User: This 77-residue minibinder is designed against a helix-turn-helix domain protein from Pseudomonas. How does it sit?

Starting design: MKEKEIKKELEEVAKLIKEKLEANGYEAKVSWDYEKISDNVFGVYIKVNGREIEQGVWVEDAPPVFKFWKKLIKEIQ

Target: MTPQSVNSDSPHAHMQPLGGLSSWQERRAKELMLREIGSCVRISEIAEQCNLSRSHFSRAFKKNTGCSPQDWLLRMKIEKAKSLLTTWIPITEVVYECGFADHSHFTRTFSRLEGVPPKVWRRAFHHVIASTHLQTPVINPGTPNRRVRESAADSLRQARAHELRA

Backbone model:
């Protein structure tokens, strides 16, 4: 039974890959990570909420989302950082509020994911807002590697839409 | 901050943007939207003259975020 149609279903029935999380497990895991984003959240604790071992959870989460829970969480921490960078709070406070213990790790991670250091990103955002043209900070001159597709909002919308159609 | 408060803040931000652009002689088409992503996170959207600002905003951060956005807008030029 090698060749067979996995497309006999609607587009949404296929979004439960073998060995992946159920829609409810994925949603719960993401909700927990977003709620605990400023703290030291442990992947094992999230897996327990899904009634899975840590290793099983990590593999299943990656099947559903395309990245490990650790990578997903890191991306969400950077999304939270961008929200806080739209204010004037010190970057050392942004690091703390996003659950990073190490300013250097935060700066390196932010720069890798956003393409510019945090204070450059902040300055670009404030300049755009302060100008009479008001432009989206998404198109920042120094952010060529911006991953617009993997925002916290996008990830949650995808999971929620999947569950509602299923 | 509750969903009702998020709506109020976005409406006020959009109003300020429009008023400020018009006071400076610019035509301003401003609209906004939001989406509840989780109990802890909203996606907020502001469109100004065809350009869209999209930002994830954690509920716990929303008051200072909107306060500072309004301050920045008031300081335009």
């Amino acid at each position: 039974m090698t060749p067979q149609s996995v497309n006999s279903d609607s587009p949404h029935a296929h979004m439960q890959p073998l060995g992946g999380l159920s829609s409810w497990q994925e949603r719960r895991a993401k909700e927990l990570m977003l709620r605990e984003i400023g703290s030291c959240v442990r992947i094992s604790e999230i897996a327990e909420q899904c009634n899975l071992s840590r290793s099983h959870f990590s593999r299943a989460f990656k099947k559903n989302t395309g990245c490990s829970p650790q990578d997903w969480l890191l991306r969400m921490k950077i999304e939270k950082a961008k929200s806080l960078l739209t204010t004037w709070i010190p970057i050392t406070e942004v690091v703390y509020e996003c659950g990073f213990a190490d300013h250097s790790h935060f700066t390196r991670t932010f720069s890798r994911l956003e393409g510019v250091p945090p204070k450059v990103w902040r300055r670009a955002f404030h300049h755009v807002i302060a100008s009479t043209h008001l432009q989206t900070p998404v198109i920042n001159p120094g952010t060529p590697n911006r991953r617009v597709r993997e925002s916290a909002a996008d990830s949650l919308r995808q999971a929620r839409a999947h569950e509602l159609r299923a | 901050m509750k969903e009702k408060e998020i709506k109020k803040e976005l409406e006020e931000v959009a109003k300020l943007i429009k008023e400020k652009l018009e006071a400076n002689g610019y035509e301003a088409k401003v609209s906004w939207d939001y989406e509840k992503i989780s109990d802890n996170v909203f996606g907020v959207y502001i469109k100004v003259n065809g350009r869209e600002i999209e930002q994830g905003v954690w509920v716990e951060d929303a008051p200072p975020v909107f306060k500072f956005w309004k301050k920045l807008i008031k300081e335009i030029q």

Advisor: The binder's third strand lies along a target helix, with W58 tucked among target L34, I37, E79 and K80. On the binder's second helix, E60 and D61 form salt bridges with target K80, while F68, W69, K71 and L72 cover target T86 to W88. All structures and binding effects here are computed predictions, not measurements.

User: What does G50→D do?

Advisor: The predicted effect is positive, so this design becomes the template for further changes. Neither residue at this loop position holds a contact with the target. Binder Y45 newly meets target R157 and binder R51 meets target Q135, so the benefit may be indirect.

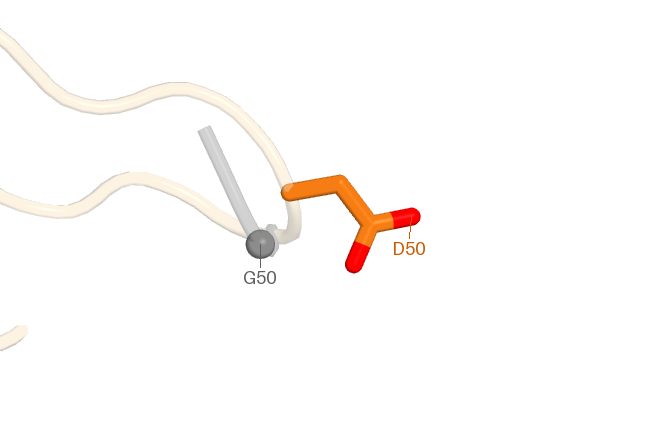
G50→D, with no target residue near enough to draw; close-ups show old side chains gray, new ones orange and target residues blue. Throughout, dashed lines are the polar contacts of just the one model drawn; only those that persist from model to model count as bonds in the text.

User: And Y26→L/E35→K/E54→A?

Advisor: The predicted effect is strongly negative. In the template, loop residue Y26 hydrogen-bonds to target H133, and strand residues E35 and E54 both pair with target R157. The new design cannot be placed reliably. Losing those polar partners could explain it, but no single change can be blamed.

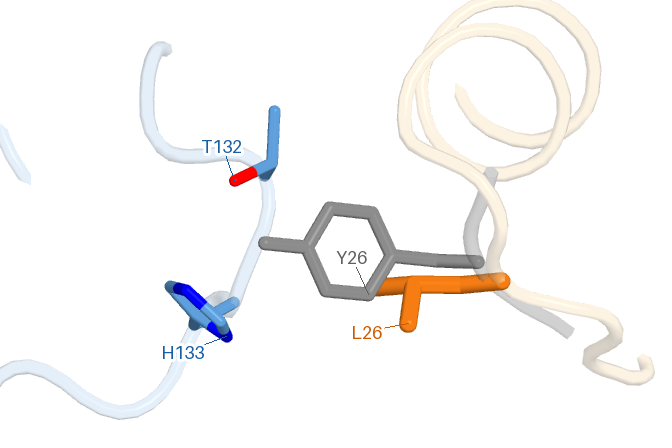
Y26→L laid onto the template's pose, beside target T132 and H133.

User: What about N40→S/Q55→R/L72→H?

Advisor: This has a large negative predicted effect. Binder N40 touched target R35, Q55 in the third strand lay against target S83, and helical L72 met target H126 and I129. No dependable pose emerges. A bulky charge at 55 or a more polar residue at 72 might disturb the fit.

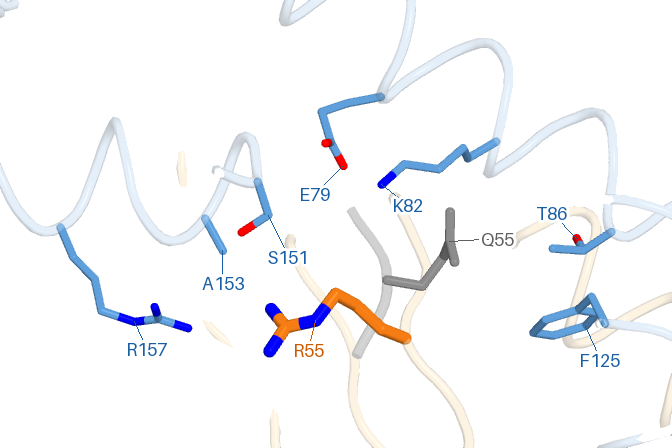
Q55→R laid onto the template's pose, near target E79, K82, T86 and F125.

User: How does G56→N/V65→I/F68→D fare?

Advisor: Its predicted effect is strongly positive, and it becomes the template. On the binder's strand, N56 keeps the backbone hydrogen bond to target S83 and adds a bond to E79. On its helix, the larger I65 reaches target S83 as well as T87, while D68 still rests on target T87 and W88 and now hydrogen-bonds to the W88 backbone. The added bonds plausibly help, though the pose shifts and the changes cannot be separated.

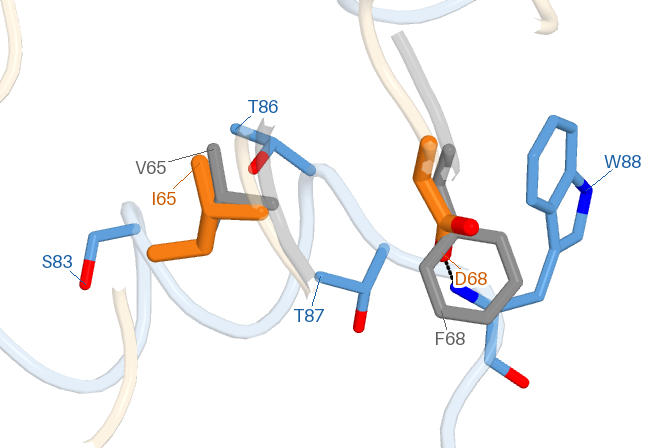
F68→D and V65→I with target S83, T86, T87 and W88.

User: What happens with D61→Q?

Advisor: The predicted effect is strongly negative. Glutamine at this helix position still touches target L84, but the salt bridge to target K80 disappears and the pose moves. That suggests the charge matters here.

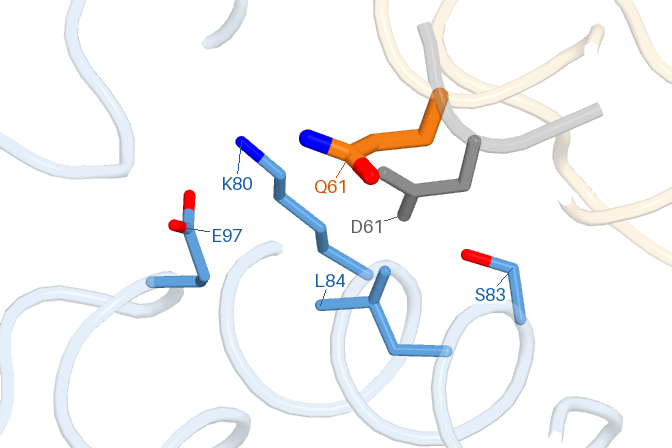
D61→Q with target K80, S83, L84 and E97.

User: And E54→L?

Advisor: A large negative effect is predicted. This strand glutamate has no persistent target contact in the current template, yet the leucine design finds no reliable placement. The contacts do not explain why.

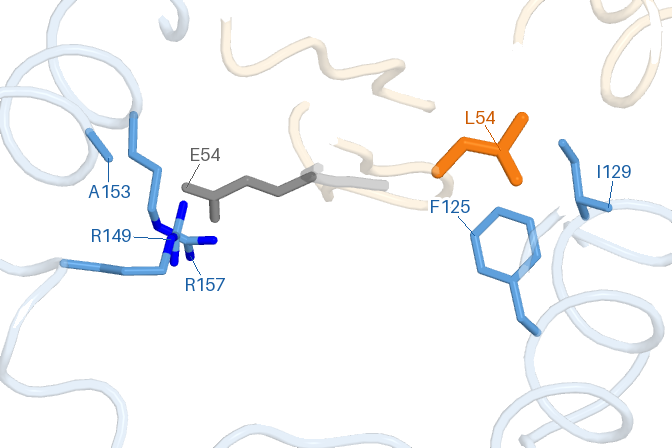
E54→L laid onto the template's pose, near target F125, I129, R149 and R157.

User: What comes of N49→G/R51→L/P64→L?

Advisor: The predicted effect is positive, and all three changes enter the template. Binder R51 lay against target T132 and T136; leucine on this strand meets target V128, T132 and Q135. Helical L64 reaches target T87 and I89, where proline only grazed T87, and loop residue G49 now brushes target Q135. The pose also shifts, pairing the backbones of binder G25 and E27 with target I139 and P137. Better nonpolar packing may contribute, but no change is isolated.

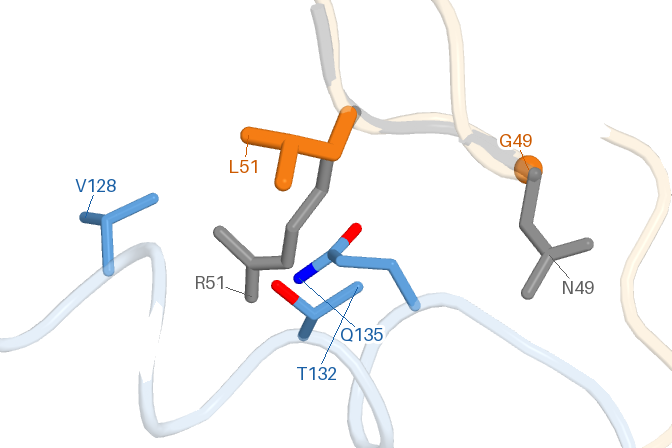
R51→L and N49→G, with the old binder laid onto the new pose, beside target V128, T132 and Q135.

User: What about W58→D?

Advisor: The predicted effect is negative. The strand's tryptophan sat among target L34, I37, E79 and K80 and hydrogen-bonded to the L34 backbone. Aspartate offers a salt bridge to target K80, which apparently cannot replace the broad ring.

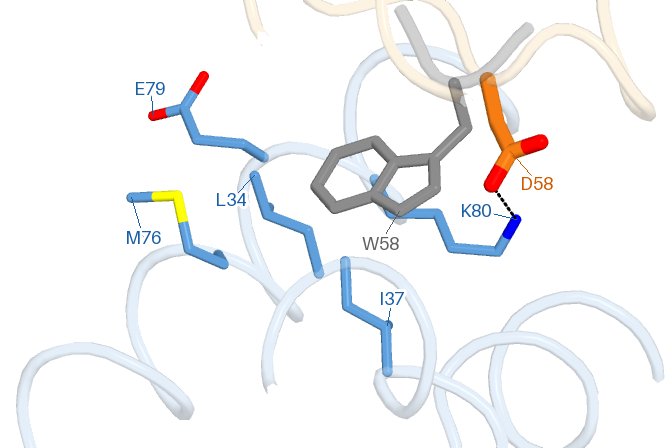
W58→D with target L34, I37, M76, E79 and K80.

User: And V48→M?

Advisor: The predicted effect is neutral, so the template stays. Either side chain on the second strand rests against target T132, and the extra length finds no new partner.

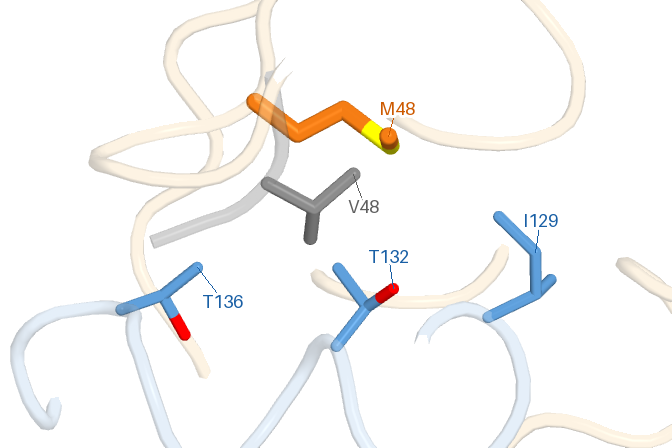
V48→M with target I129, T132 and T136.

User: What does Q55→S do?

Advisor: It comes out neutral in the prediction, and Q55 stays. Glutamine bonded to the backbone of target S83 and leaned on T86, whereas serine only skims S83. A new backbone bond between binder D50 and target Q135 may compensate.

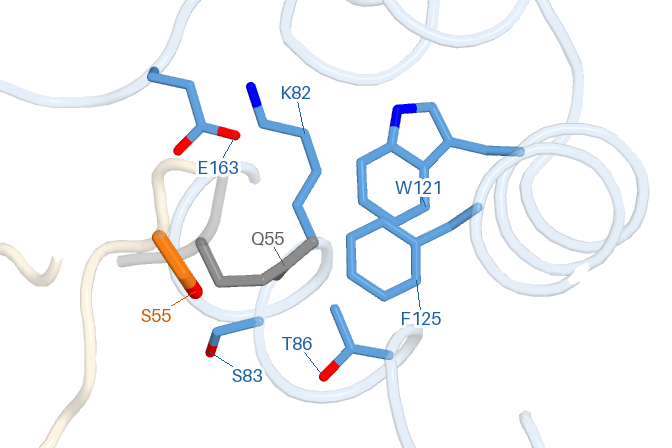
Q55→S with target K82, S83, T86 and F125.

User: How about N40→S/Q55→M/I65→V?

Advisor: Their combined predicted effect is negligible, and none is kept. Binder S40 touches target L34 without asparagine's hydrogen bond, M55 lies against target S83 and T86 without glutamine's, and V65 keeps target T87 but loses S83. These finer contacts seem dispensable in this combination.

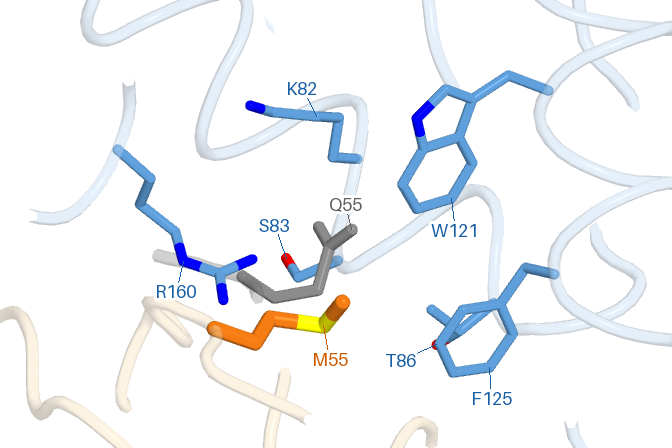
Q55→M with target K82, S83, T86 and R160.

User: And W69→N?

Advisor: Essentially no effect is predicted, and W69 remains. Asparagine on this helix gives up the ring's packing against target T86 but still hydrogen-bonds to it, so bulk appears unnecessary here.

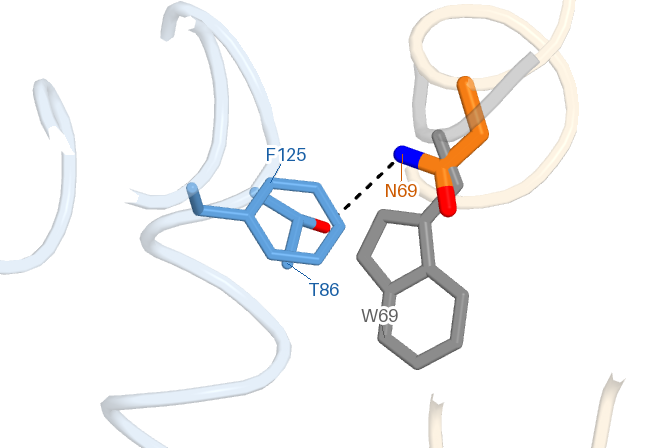
W69→N with target T86 and F125.

User: What happens with S38→Y/N40→D/Q55→V?

Advisor: The predicted effect is negative. On the first strand, Y38 covers target K30, E31 and L34, where serine made only light contact. Binder D40 trades a hydrogen bond to target L34 for a salt bridge with R35, and V55 touches target S83 without bonding to it. The pose shifts, and binder L21, G25 and Y26 lose target T132, I139 and V138 respectively, perhaps outweighing the local gains.

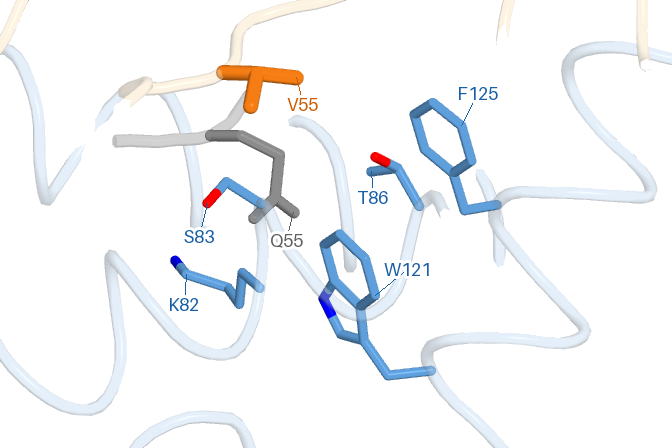
Q55→V with target K82, S83, T86, W121 and F125.

User: What about E27→P?

Advisor: The predicted effect is neutral, leaving the template unchanged. Proline has no backbone NH to donate, and the bond to target P137 goes, along with the loop's contacts to target V138 and I139. That pairing seems to contribute little.

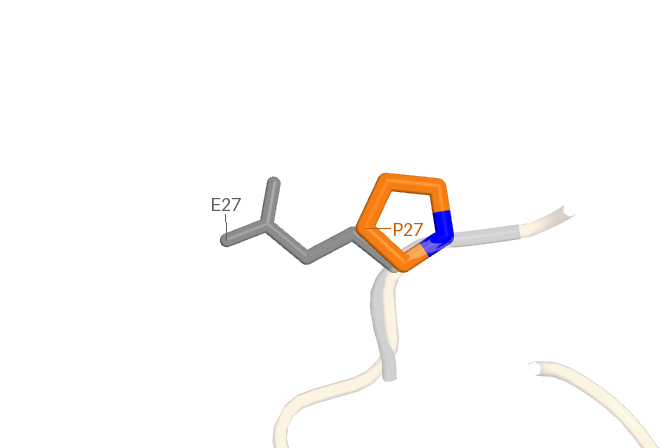
E27→P, with the old binder laid onto the new pose and no target residue near enough to draw.

User: And Q55→M alone?

Advisor: Its predicted effect is negligible, so it is not adopted. Methionine lies along target S83 and T86 without glutamine's bond to the S83 backbone. As with serine, that bond looks optional.

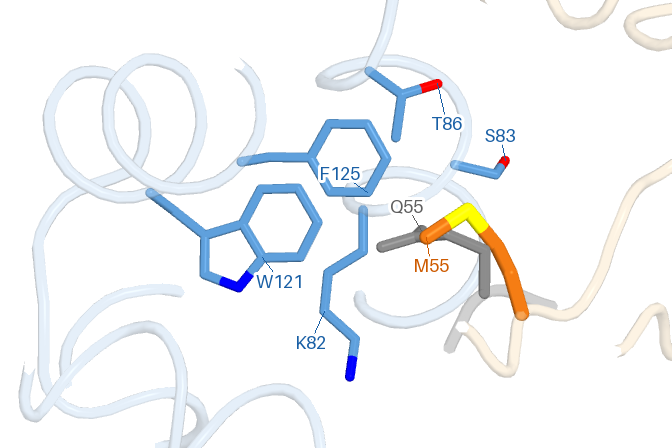
Q55→M with target K82, S83, T86, W121 and F125.

User: What does K71→I do?

Advisor: A neutral effect is predicted, and K71 stays. Lysine's long chain reached from the helix to lie against target W88, which isoleucine scarcely meets. This contact is probably peripheral.

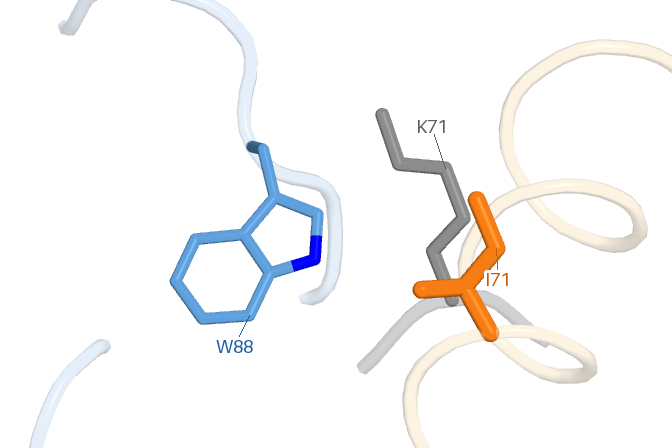
K71→I with target W88.

User: How does L21→V/G25→S/Q77→L fare?

Advisor: The predicted effect is negative. On the first helix, the shorter V21 keeps target H133 but loses T132. Loop residue S25 loses the backbone bond to target I139, and terminal L77 loses those to target A130 and H133. The pose shifts, and binder Y26 also leaves target H133. Since E27→P shed the I139 bond harmlessly, loosening around target T132 and H133 seems the likelier cause.

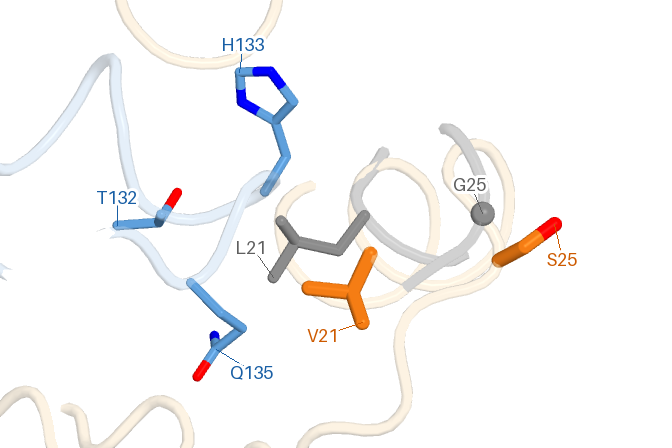
L21→V and G25→S, with the old binder laid onto the new pose, beside target T132, H133 and Q135.

User: Which design is best overall, and what does this target want?

Advisor: The best carries G50→D, G56→N/V65→I/F68→D and N49→G/R51→L/P64→L. Their predicted effect relative to the start is strongly positive, with a confidently modelled interface.

Final design: MKEKEIKKELEEVAKLIKEKLEANGYEAKVSWDYEKISDNVFGVYIKVGDLEIEQNVWVEDAPLIFKDWKKLIKEIQ

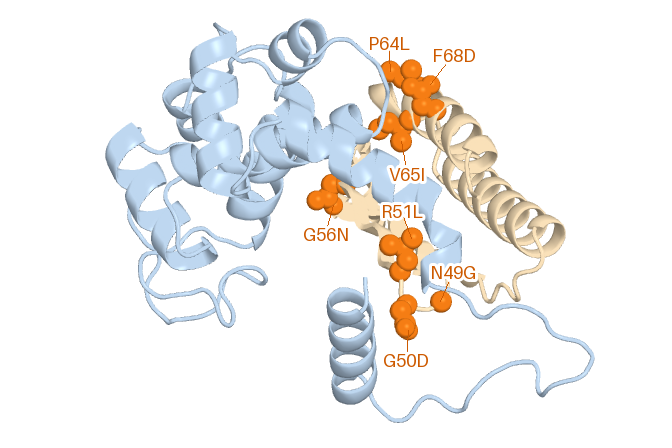
The final complex, with the target pale blue, the binder pale orange and side chains that differ from the start as orange spheres.

The predictions most clearly favor an acid at binder position 61, facing target K80, and a large aromatic at 58, against target L34 and I37. They also favor keeping binder E54, for unclear reasons. With support only from grouped changes, they favor hydrogen-bonding side chains at binder 56 and 68, facing target E79 and the W88 backbone, and leucines at binder 51 and 64, beside target V128 and I89.

Binder positions 27, 48, 69 and 71 tolerate the replacements tried. Position 55 accepts serine or methionine, while arginine and valine appear there only in combinations predicted to be negative. The predictions argue against neutralizing binder D61, swapping W58 for a small acid or putting leucine at 54, and more tentatively against loosening the contacts around target T132 and H133.